Reading a Nanobody Interface with a Pseudomonas ABM Domain Protein

The starting design is a nanobody that sits against an ABM domain-containing protein from Pseudomonas, using its three CDR loops and one face of its framework.

Target sequence: MSLTSASAIEVRFDKRPDDDVLLAIDELVNVLRTEPGCMNYSIIALNKYFSTMIISGFWTNEKDMINHFSNSSFAALIACLTSSCRSICFRSLFMDSEIRSQHAEP

Starting design: ELQLVESGGGLVQAGGSLTVSCAASGFTISDYFMGWSRQAPGKERELVAAINTDGSTYYADTVKGRFTISRDNAKNTLYLQMNSLKPEDTAMYYCAAIDFDYERRYFNFSTYWGQGTQVTVSG

Co-folded model of the target and the binder:
């Protein structure tokens, strides 16, 4: 089983998110880890204040990665992040070297 | 021309119930991911409940079992029924619509917010 696709959400907050917000993000990521084709879904803090995070999914195939974009838990994760974040950027990486980026205001 | 107008907020005693409504115009709510977020004083806005186009729902753990999201497609209105209310549920409640747009290998979205309705739980 090999990695063929990655999805990444870079999210920034004005300050460390409230504990309830962090808990909700963690719970939704845990659900997403169970998606078909998901090798891992992780949260990486880019600073000690947790005000910038990268939330990434790693996939065995492109189809499963794309299908999870329509999953209700993914939609809820986006809604959760946009409820409290200052900015959010989404990226996808595929084996054929194409990178897709989108910036959205919460 | 998309508009979301929340209503039904007010003062309620702890343990009581309240329903807030979100009337939508300029789009059909069943075509969108719809949600309720709240912001308590000194806290960040947080998602509390959502309903997807297929009817599947999400609830934050802090409200699970007490809150129910629903929609009335004939009235183009989203509801949040709040039971067993606690002082910590005091917040401005915002209706949101998320327009998810997919093309092959692309993911895009836009979020639309209402102005909010205040819910205050005393006791």
């Amino acid at each position: 089983m090999s990695l063929t696709s990655a999805s990444a959400i870079e999210v920034r907050f004005d300050k460390r998110p409230d504990d309830d917000v962090l808990l909700a993000i963690d719970e939704l990521v845990n659900v997403l880890r169970t998606e078909p084709g998901c090798m891992n879904y992780s949260i990486i803090a880019l600073n000690k204040y947790f005000s910038t995070m990268i939330i990434s999914g790693f996939w065995t195939n492109e189809k499963d990665m794309i299908n999870h974009f329509s999953n209700s838990s993914f939609a809820a994760l986006i809604a959760c992040l946009t409820s409290s974040c200052r900015s959010i950027c989404f990226r996808s990486l595929f084996m054929d070297s194409e990178i897709r980026s989108q910036h959205a205001e919460p | 021309e998309l508009q979301l107008v929340e209503s039904g907020g007010g003062l309620v005693q702890a343990g009581g119930s309240l329903t807030v409504s979100c009337a939508a115009s300029g789009f059909t709510i069943s075509d969108y991911f719809m949600g309720w977020s709240r912001q308590a004083p000194g806290k960040e806005r947080e998602l509390v409940a959502a309903i997807n186009t297929d009817g599947s729902t999400y609830y934050a753990d802090t409200v699970k079992g007490r809150f129910t999201i629903s929609r009335d497609n004939a009235k183009n209105t989203l509801y949040l029924q709040m039971n067993s209310l606690k002082p910590e549920d005091t917040a401005m409640y915002y209706c949101a619509a998320i327009d998810f747009d997919y093309e092959r290998r692309y993911f895009n979205f836009s979020t639309y917010w209402g102005q909010g309705t205040q819910v205050t739980v005393s006791g």

All structures and binding effects here come from computation, not measurement. Residues are numbered sequentially along each chain, not by an antibody scheme.

The binder's Phe33, Leu47, Tyr58, Ile98 and Phe100 lie along a helical stretch of the target, from Ala75 to Cys80. CDR2 hydrogen-bonds to target Ser72, and the framework meets target Ser83. CDR3 reaches across hydrophobic helix and strand residues toward the target's acidic Glu62, Asp96 and Glu98. Each candidate makes one substitution in the working design, the best binder so far, and is compared with it.

1. Q: What's the binding verdict on Phe100 to Val? A: Unfavorable: much weaker predicted binding. In CDR3, Phe100 rests against target Ala75 and Ile78, whereas the valine candidate cannot be placed reliably. Valine is also hydrophobic, but probably too short to cover this part of the helix. Phe100 stays.

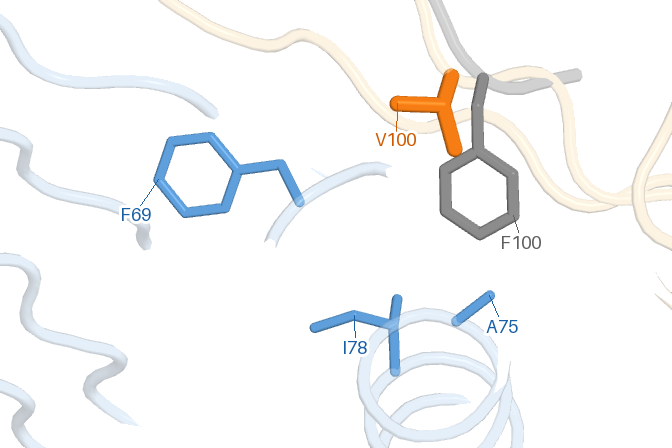
Phe100 to Val, with the old side chain in gray, the new one in orange, and target Phe69, Ala75 and Ile78 in blue. Dashes in these pictures mark polar contacts in a single prediction; the text counts only contacts that most of the models share.

2. Q: How is binding affected by Ser56 to Asp? A: Negatively, and by a wide predicted margin. Ser56 in CDR2 hydrogen-bonds to target Ser72, and with aspartate no dependable pose emerges. A small hydroxyl that can both donate and accept a hydrogen bond may suit this spot better than a charged carboxylate. Ser56 stays.

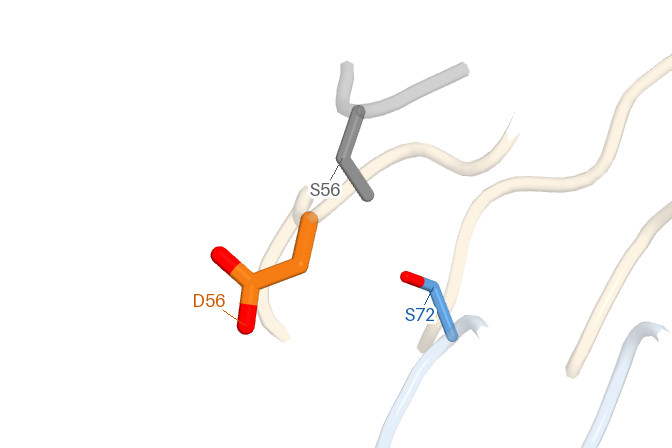
Ser56 to Asp, beside target Ser72.

3. Q: Does the binder bind the target better with Arg104 to Asp? A: Yes, it is predicted to bind far better. Arg104 in CDR3 has no lasting contact with the target, and aspartate only grazes target Ile66, so the contacts do not explain the gain. Reversing the charge might influence the loop's shape, though that is conjecture. Asp104 enters the working design.

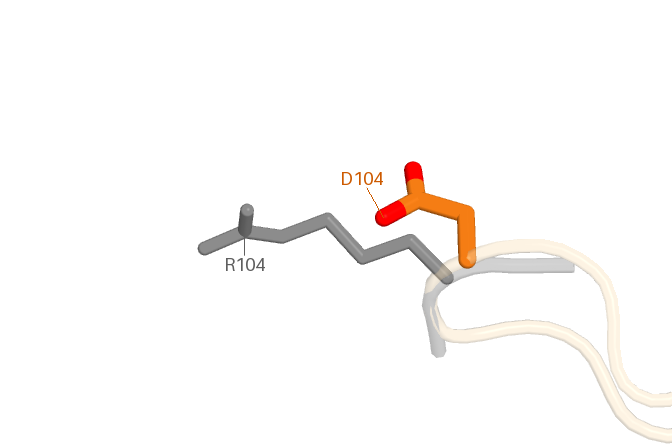
Arg104 to Asp, with no target residue near enough to be drawn.

4. Q: Would Arg105 to Met be a step backward for this binder? A: Yes, predicted binding worsens sharply. This CDR3 arginine forms salt bridges with target Glu62, Asp96 and Glu98 while lying against Glu62 and Phe94. Methionine merely brushes target Glu62, Ser92 and Phe94. It offers length without charge, which suggests that the salt bridges are what is missed. Arg105 stays.

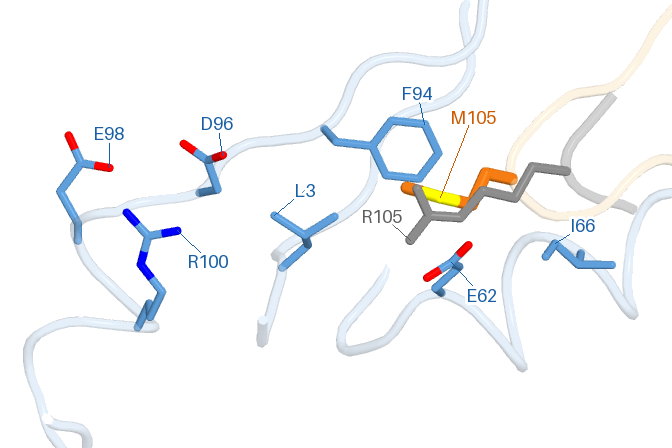
Arg105 to Met, among target residues including Glu62, Phe94, Asp96 and Glu98.

5. Q: If we introduce Phe109 to Asn, should we expect the binder to improve? A: No, expect a steep decline. Phe109 in CDR3 nestles among target Ile78, Thr82, Ile88, Gln102 and Ala104, with a backbone hydrogen bond to that glutamine. The candidate has no trustworthy pose, plausibly because a small polar amide cannot fill this largely nonpolar site. Phe109 stays.

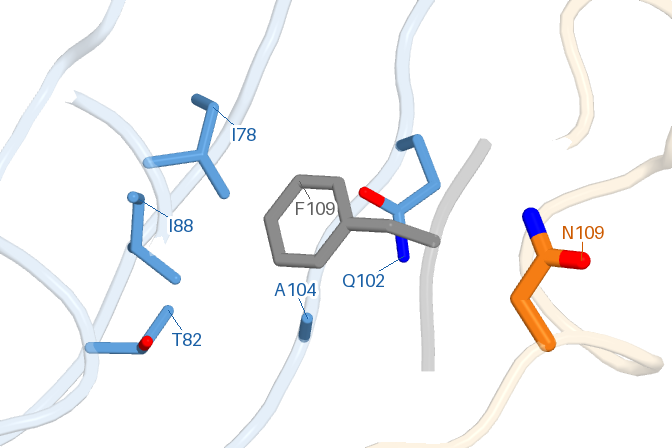
Phe109 to Asn, laid onto the earlier design's pose, with target Ile78, Thr82, Ile88, Gln102 and Ala104.

6. Q: What does Phe107 to His do to the binder's affinity for the target? A: It greatly lowers the predicted affinity. Phe107, also in CDR3, joins an aromatic cluster of target Phe69, Phe74 and Phe90. With histidine, the binder's placement becomes uncertain. The smaller, more polar ring is likely a poor partner for these phenylalanines, and Phe107 stays.

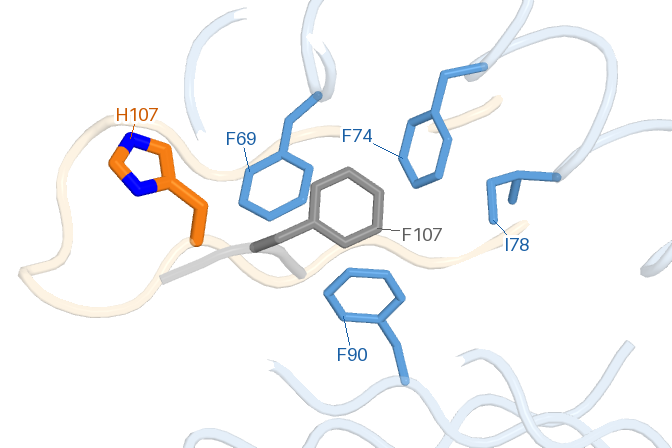
Phe107 to His, laid onto the earlier design's pose, with target Phe69, Phe74, Ile78 and Phe90.

7. Q: What's the binding verdict on Asn52 to His? A: Indifferent: no real change is predicted. Asn52 in CDR2 hydrogen-bonds to target Ser72. Histidine leans on that serine and bonds to the backbone of target Ser70 instead, so one polar contact appears to make up for another. The working design keeps Asn52.

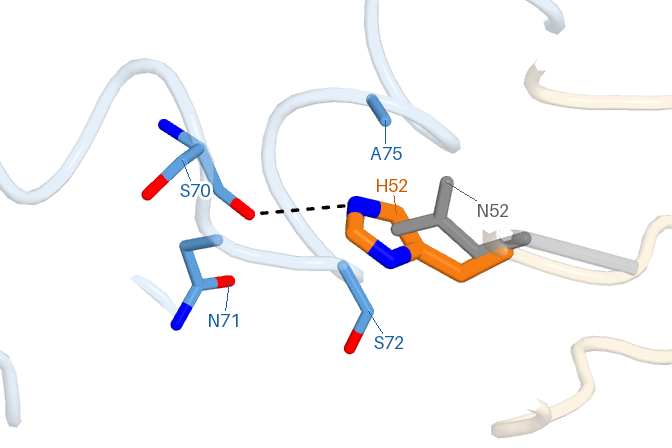
Asn52 to His, near target Ser70, Asn71, Ser72 and Ala75.

8. Q: How is binding affected by Asn52 to Tyr? A: Very negatively, in the prediction. Tyrosine rests against target Ser72, but gives up asparagine's hydrogen bond without replacing it as histidine does. The backbone hydrogen bond from binder Arg45 to target Ser84 also disappears, hinting that the bulky ring shifts how the binder sits. Asn52 stays.

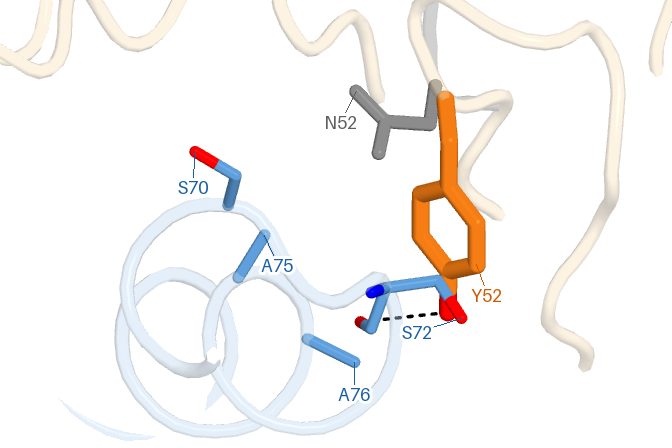
Asn52 to Tyr, near target Ser70, Ser72, Ala75 and Ala76.

9. Q: Does the binder bind the target better with Tyr102 to His? A: Yes, modelled binding is better. Tyr102 in CDR3 lies against target Phe69 and Ser70 and hydrogen-bonds to the Phe69 backbone. Histidine keeps the Phe69 packing and bonds to Ser70, so the compact polar ring may fit this helix more comfortably. The gain comes even though binder Asp104 now sits near the like charge of target Glu62. His102 joins Asp104 in the working design.

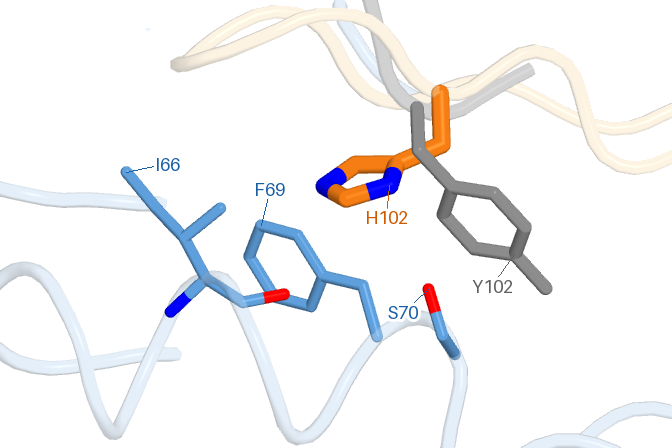
Tyr102 to His, beside target Ile66, Phe69 and Ser70.

10. Q: Would Phe109 to Ile be a step backward? A: Yes, computed binding becomes much worse. Isoleucine still reaches target Ile78 and Ala104 but loses Thr82 and Ile88. Elsewhere, binder Glu44 settles against target Ser84, binder Arg45 loses its backbone bond to that serine, and binder Asp104 is no longer close to target Glu62. Hydrophobicity alone seems insufficient without the ring's breadth, and Phe109 stays.

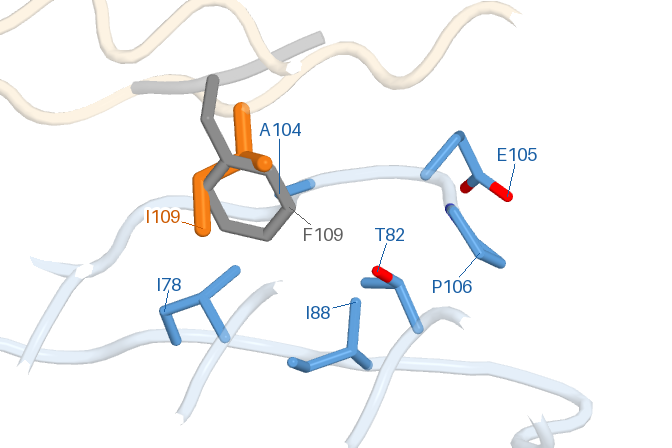
Phe109 to Ile, among target residues including Ile78, Thr82, Ile88 and Ala104.

11. Q: If we introduce Asn108 to Met, should we expect an improvement? A: No, expect no meaningful change. In the working design, Asn108 in CDR3 makes no persistent contact with the target, and methionine makes none either. That probably explains why trading a polar side chain for a nonpolar one matters so little. Asn108 stays.

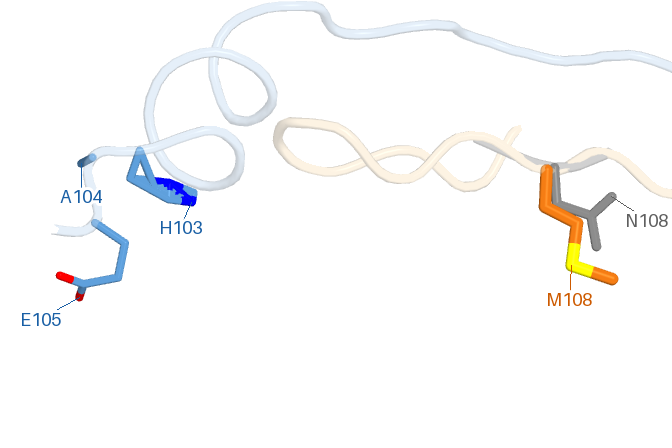
Asn108 to Met, with target His103, Ala104 and Glu105.

12. Q: What does Ile98 to Met do to the binder's affinity? A: It lowers the predicted affinity. Ile98, at the start of CDR3, touches target Ala79. Methionine keeps that contact and adds target Ile78, while binder Asp104 no longer lies near target Glu62. These changes do not account for the decline, though a branched, less flexible side chain may support the loop better. Ile98 stays.

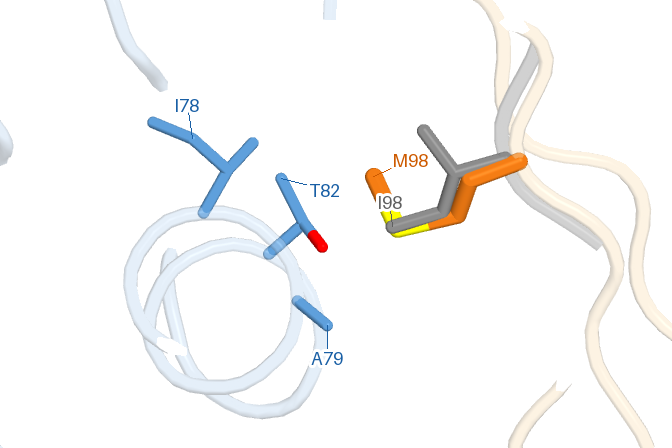
Ile98 to Met, beside target Ile78, Ala79 and Thr82.

13. Q: What's the binding verdict on Arg105 to Gly? A: Unfavorable: far weaker binding is predicted. Glycine has no side chain to pair with target Glu62, Asp96 and Glu98 or to cover Phe94, and the candidate finds no convincing pose. Added backbone flexibility may compound the loss. Arg105 stays.

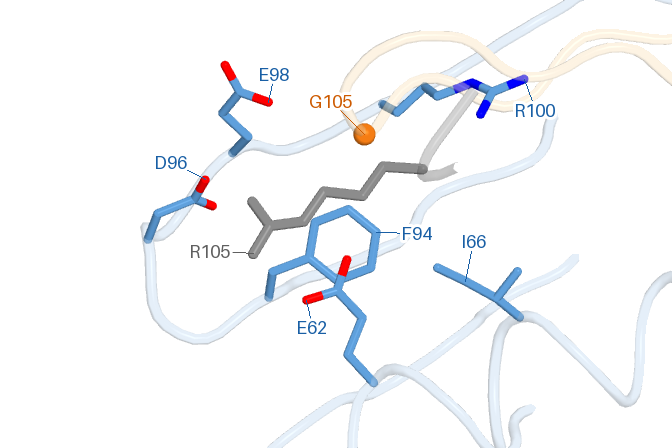
Arg105 to Gly, with target residues including Glu62, Phe94, Asp96 and Glu98.

14. Q: How is binding affected by Arg105 to Ser? A: Negatively, with a large predicted loss. Serine contacts target Ile66 but retains none of arginine's salt bridges. Binder Asp104 also ceases to be close to target Glu62, which does not rescue the candidate. A short, neutral hydroxyl seems unable to serve the acidic patch, and Arg105 stays.

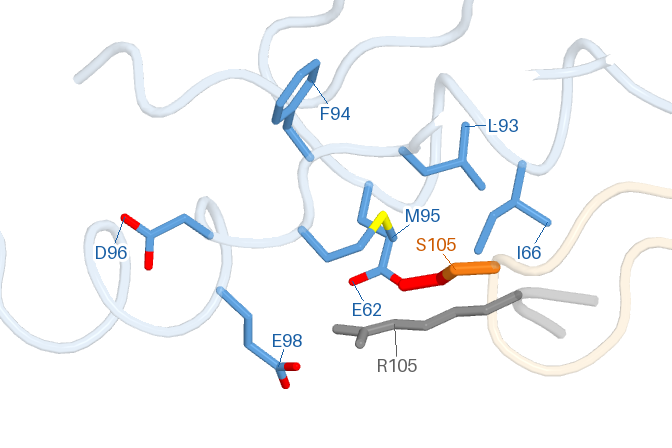
Arg105 to Ser, with target residues including Glu62, Ile66, Asp96 and Glu98.

15. Q: Does the binder bind the target better with Phe109 to His? A: No, it is expected to bind far worse. Phenylalanine spans target Ile78, Thr82, Ile88 and Ala104, while histidine leaves the pose unresolved. Taken with asparagine and isoleucine, this suggests that the site needs a side chain both large and nonpolar. Phe109 stays.

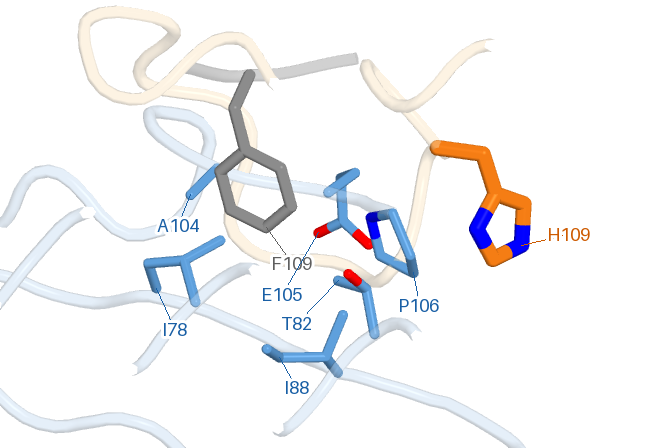
Phe109 to His, laid onto the earlier design's pose, with target residues including Ile78, Thr82, Ile88 and Ala104.

16. Q: Would Asp104 to Leu be a step backward? A: Yes, predicted binding worsens. Leucine removes the like-charge pairing with target Glu62 and just skims target Ile66, while binder Phe107 gains contact with target Ile78. These changes look helpful, so once again the contacts leave the preference for aspartate unexplained. Asp104 stays.

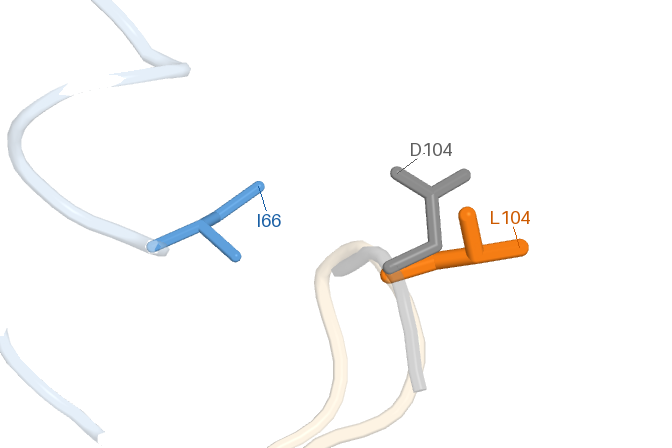
Asp104 to Leu, near target Ile66.

17. Q: If we introduce Arg105 to Tyr, should we expect the binder to improve? A: No, expect a large decline. Tyrosine cannot reproduce the salt bridges to target Glu62, Asp96 and Glu98, and no reliable placement is found. As with methionine, bulk apparently cannot stand in for positive charge. Arg105 stays.

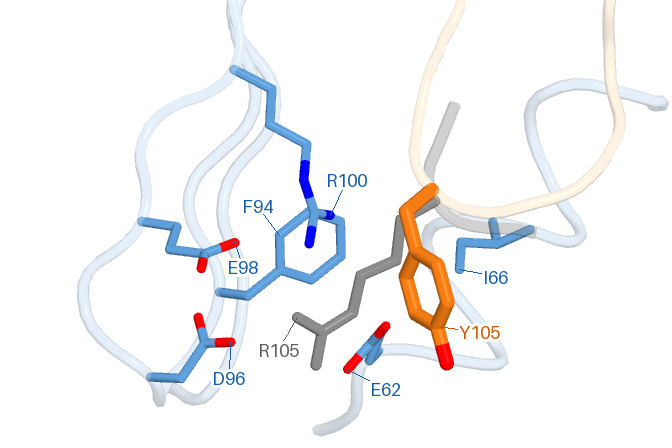
Arg105 to Tyr, with target residues including Glu62, Phe94, Asp96 and Glu98.

The best design overall carries Arg104 to Asp and Tyr102 to His. It is predicted to bind far better than the starting design, and its interface is modelled with confidence.

Final design: ELQLVESGGGLVQAGGSLTVSCAASGFTISDYFMGWSRQAPGKERELVAAINTDGSTYYADTVKGRFTISRDNAKNTLYLQMNSLKPEDTAMYYCAAIDFDHEDRYFNFSTYWGQGTQVTVSG

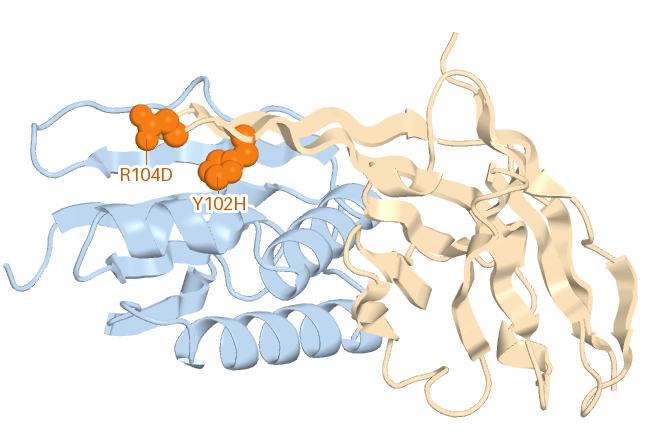
The final complex, with the target in pale blue, the binder in pale orange, and the changed side chains, Asp104 and His102, as orange spheres.

Against this target, the predictions favor a CDR3 with broad nonpolar rings: Phe100 on the helix at target Ala75 and Ile78, Phe107 in the target's phenylalanine cluster, and Phe109 across target Ile78, Thr82 and Ile88. They also favor the long, positive Arg105 at the acidic patch, a compact hydrogen-bonding histidine at binder position 102, and, for reasons the contacts leave open, the binder's Asp104 and Ile98. In CDR2 they favor hydrogen-bonding side chains of modest size, with serine at 56 and asparagine or histidine at 52. Binder position 108 accepts asparagine or methionine. The changes to avoid, on these predictions, are smaller or more polar replacements for the three phenylalanines, uncharged residues at 105, aspartate at 56 and tyrosine at 52.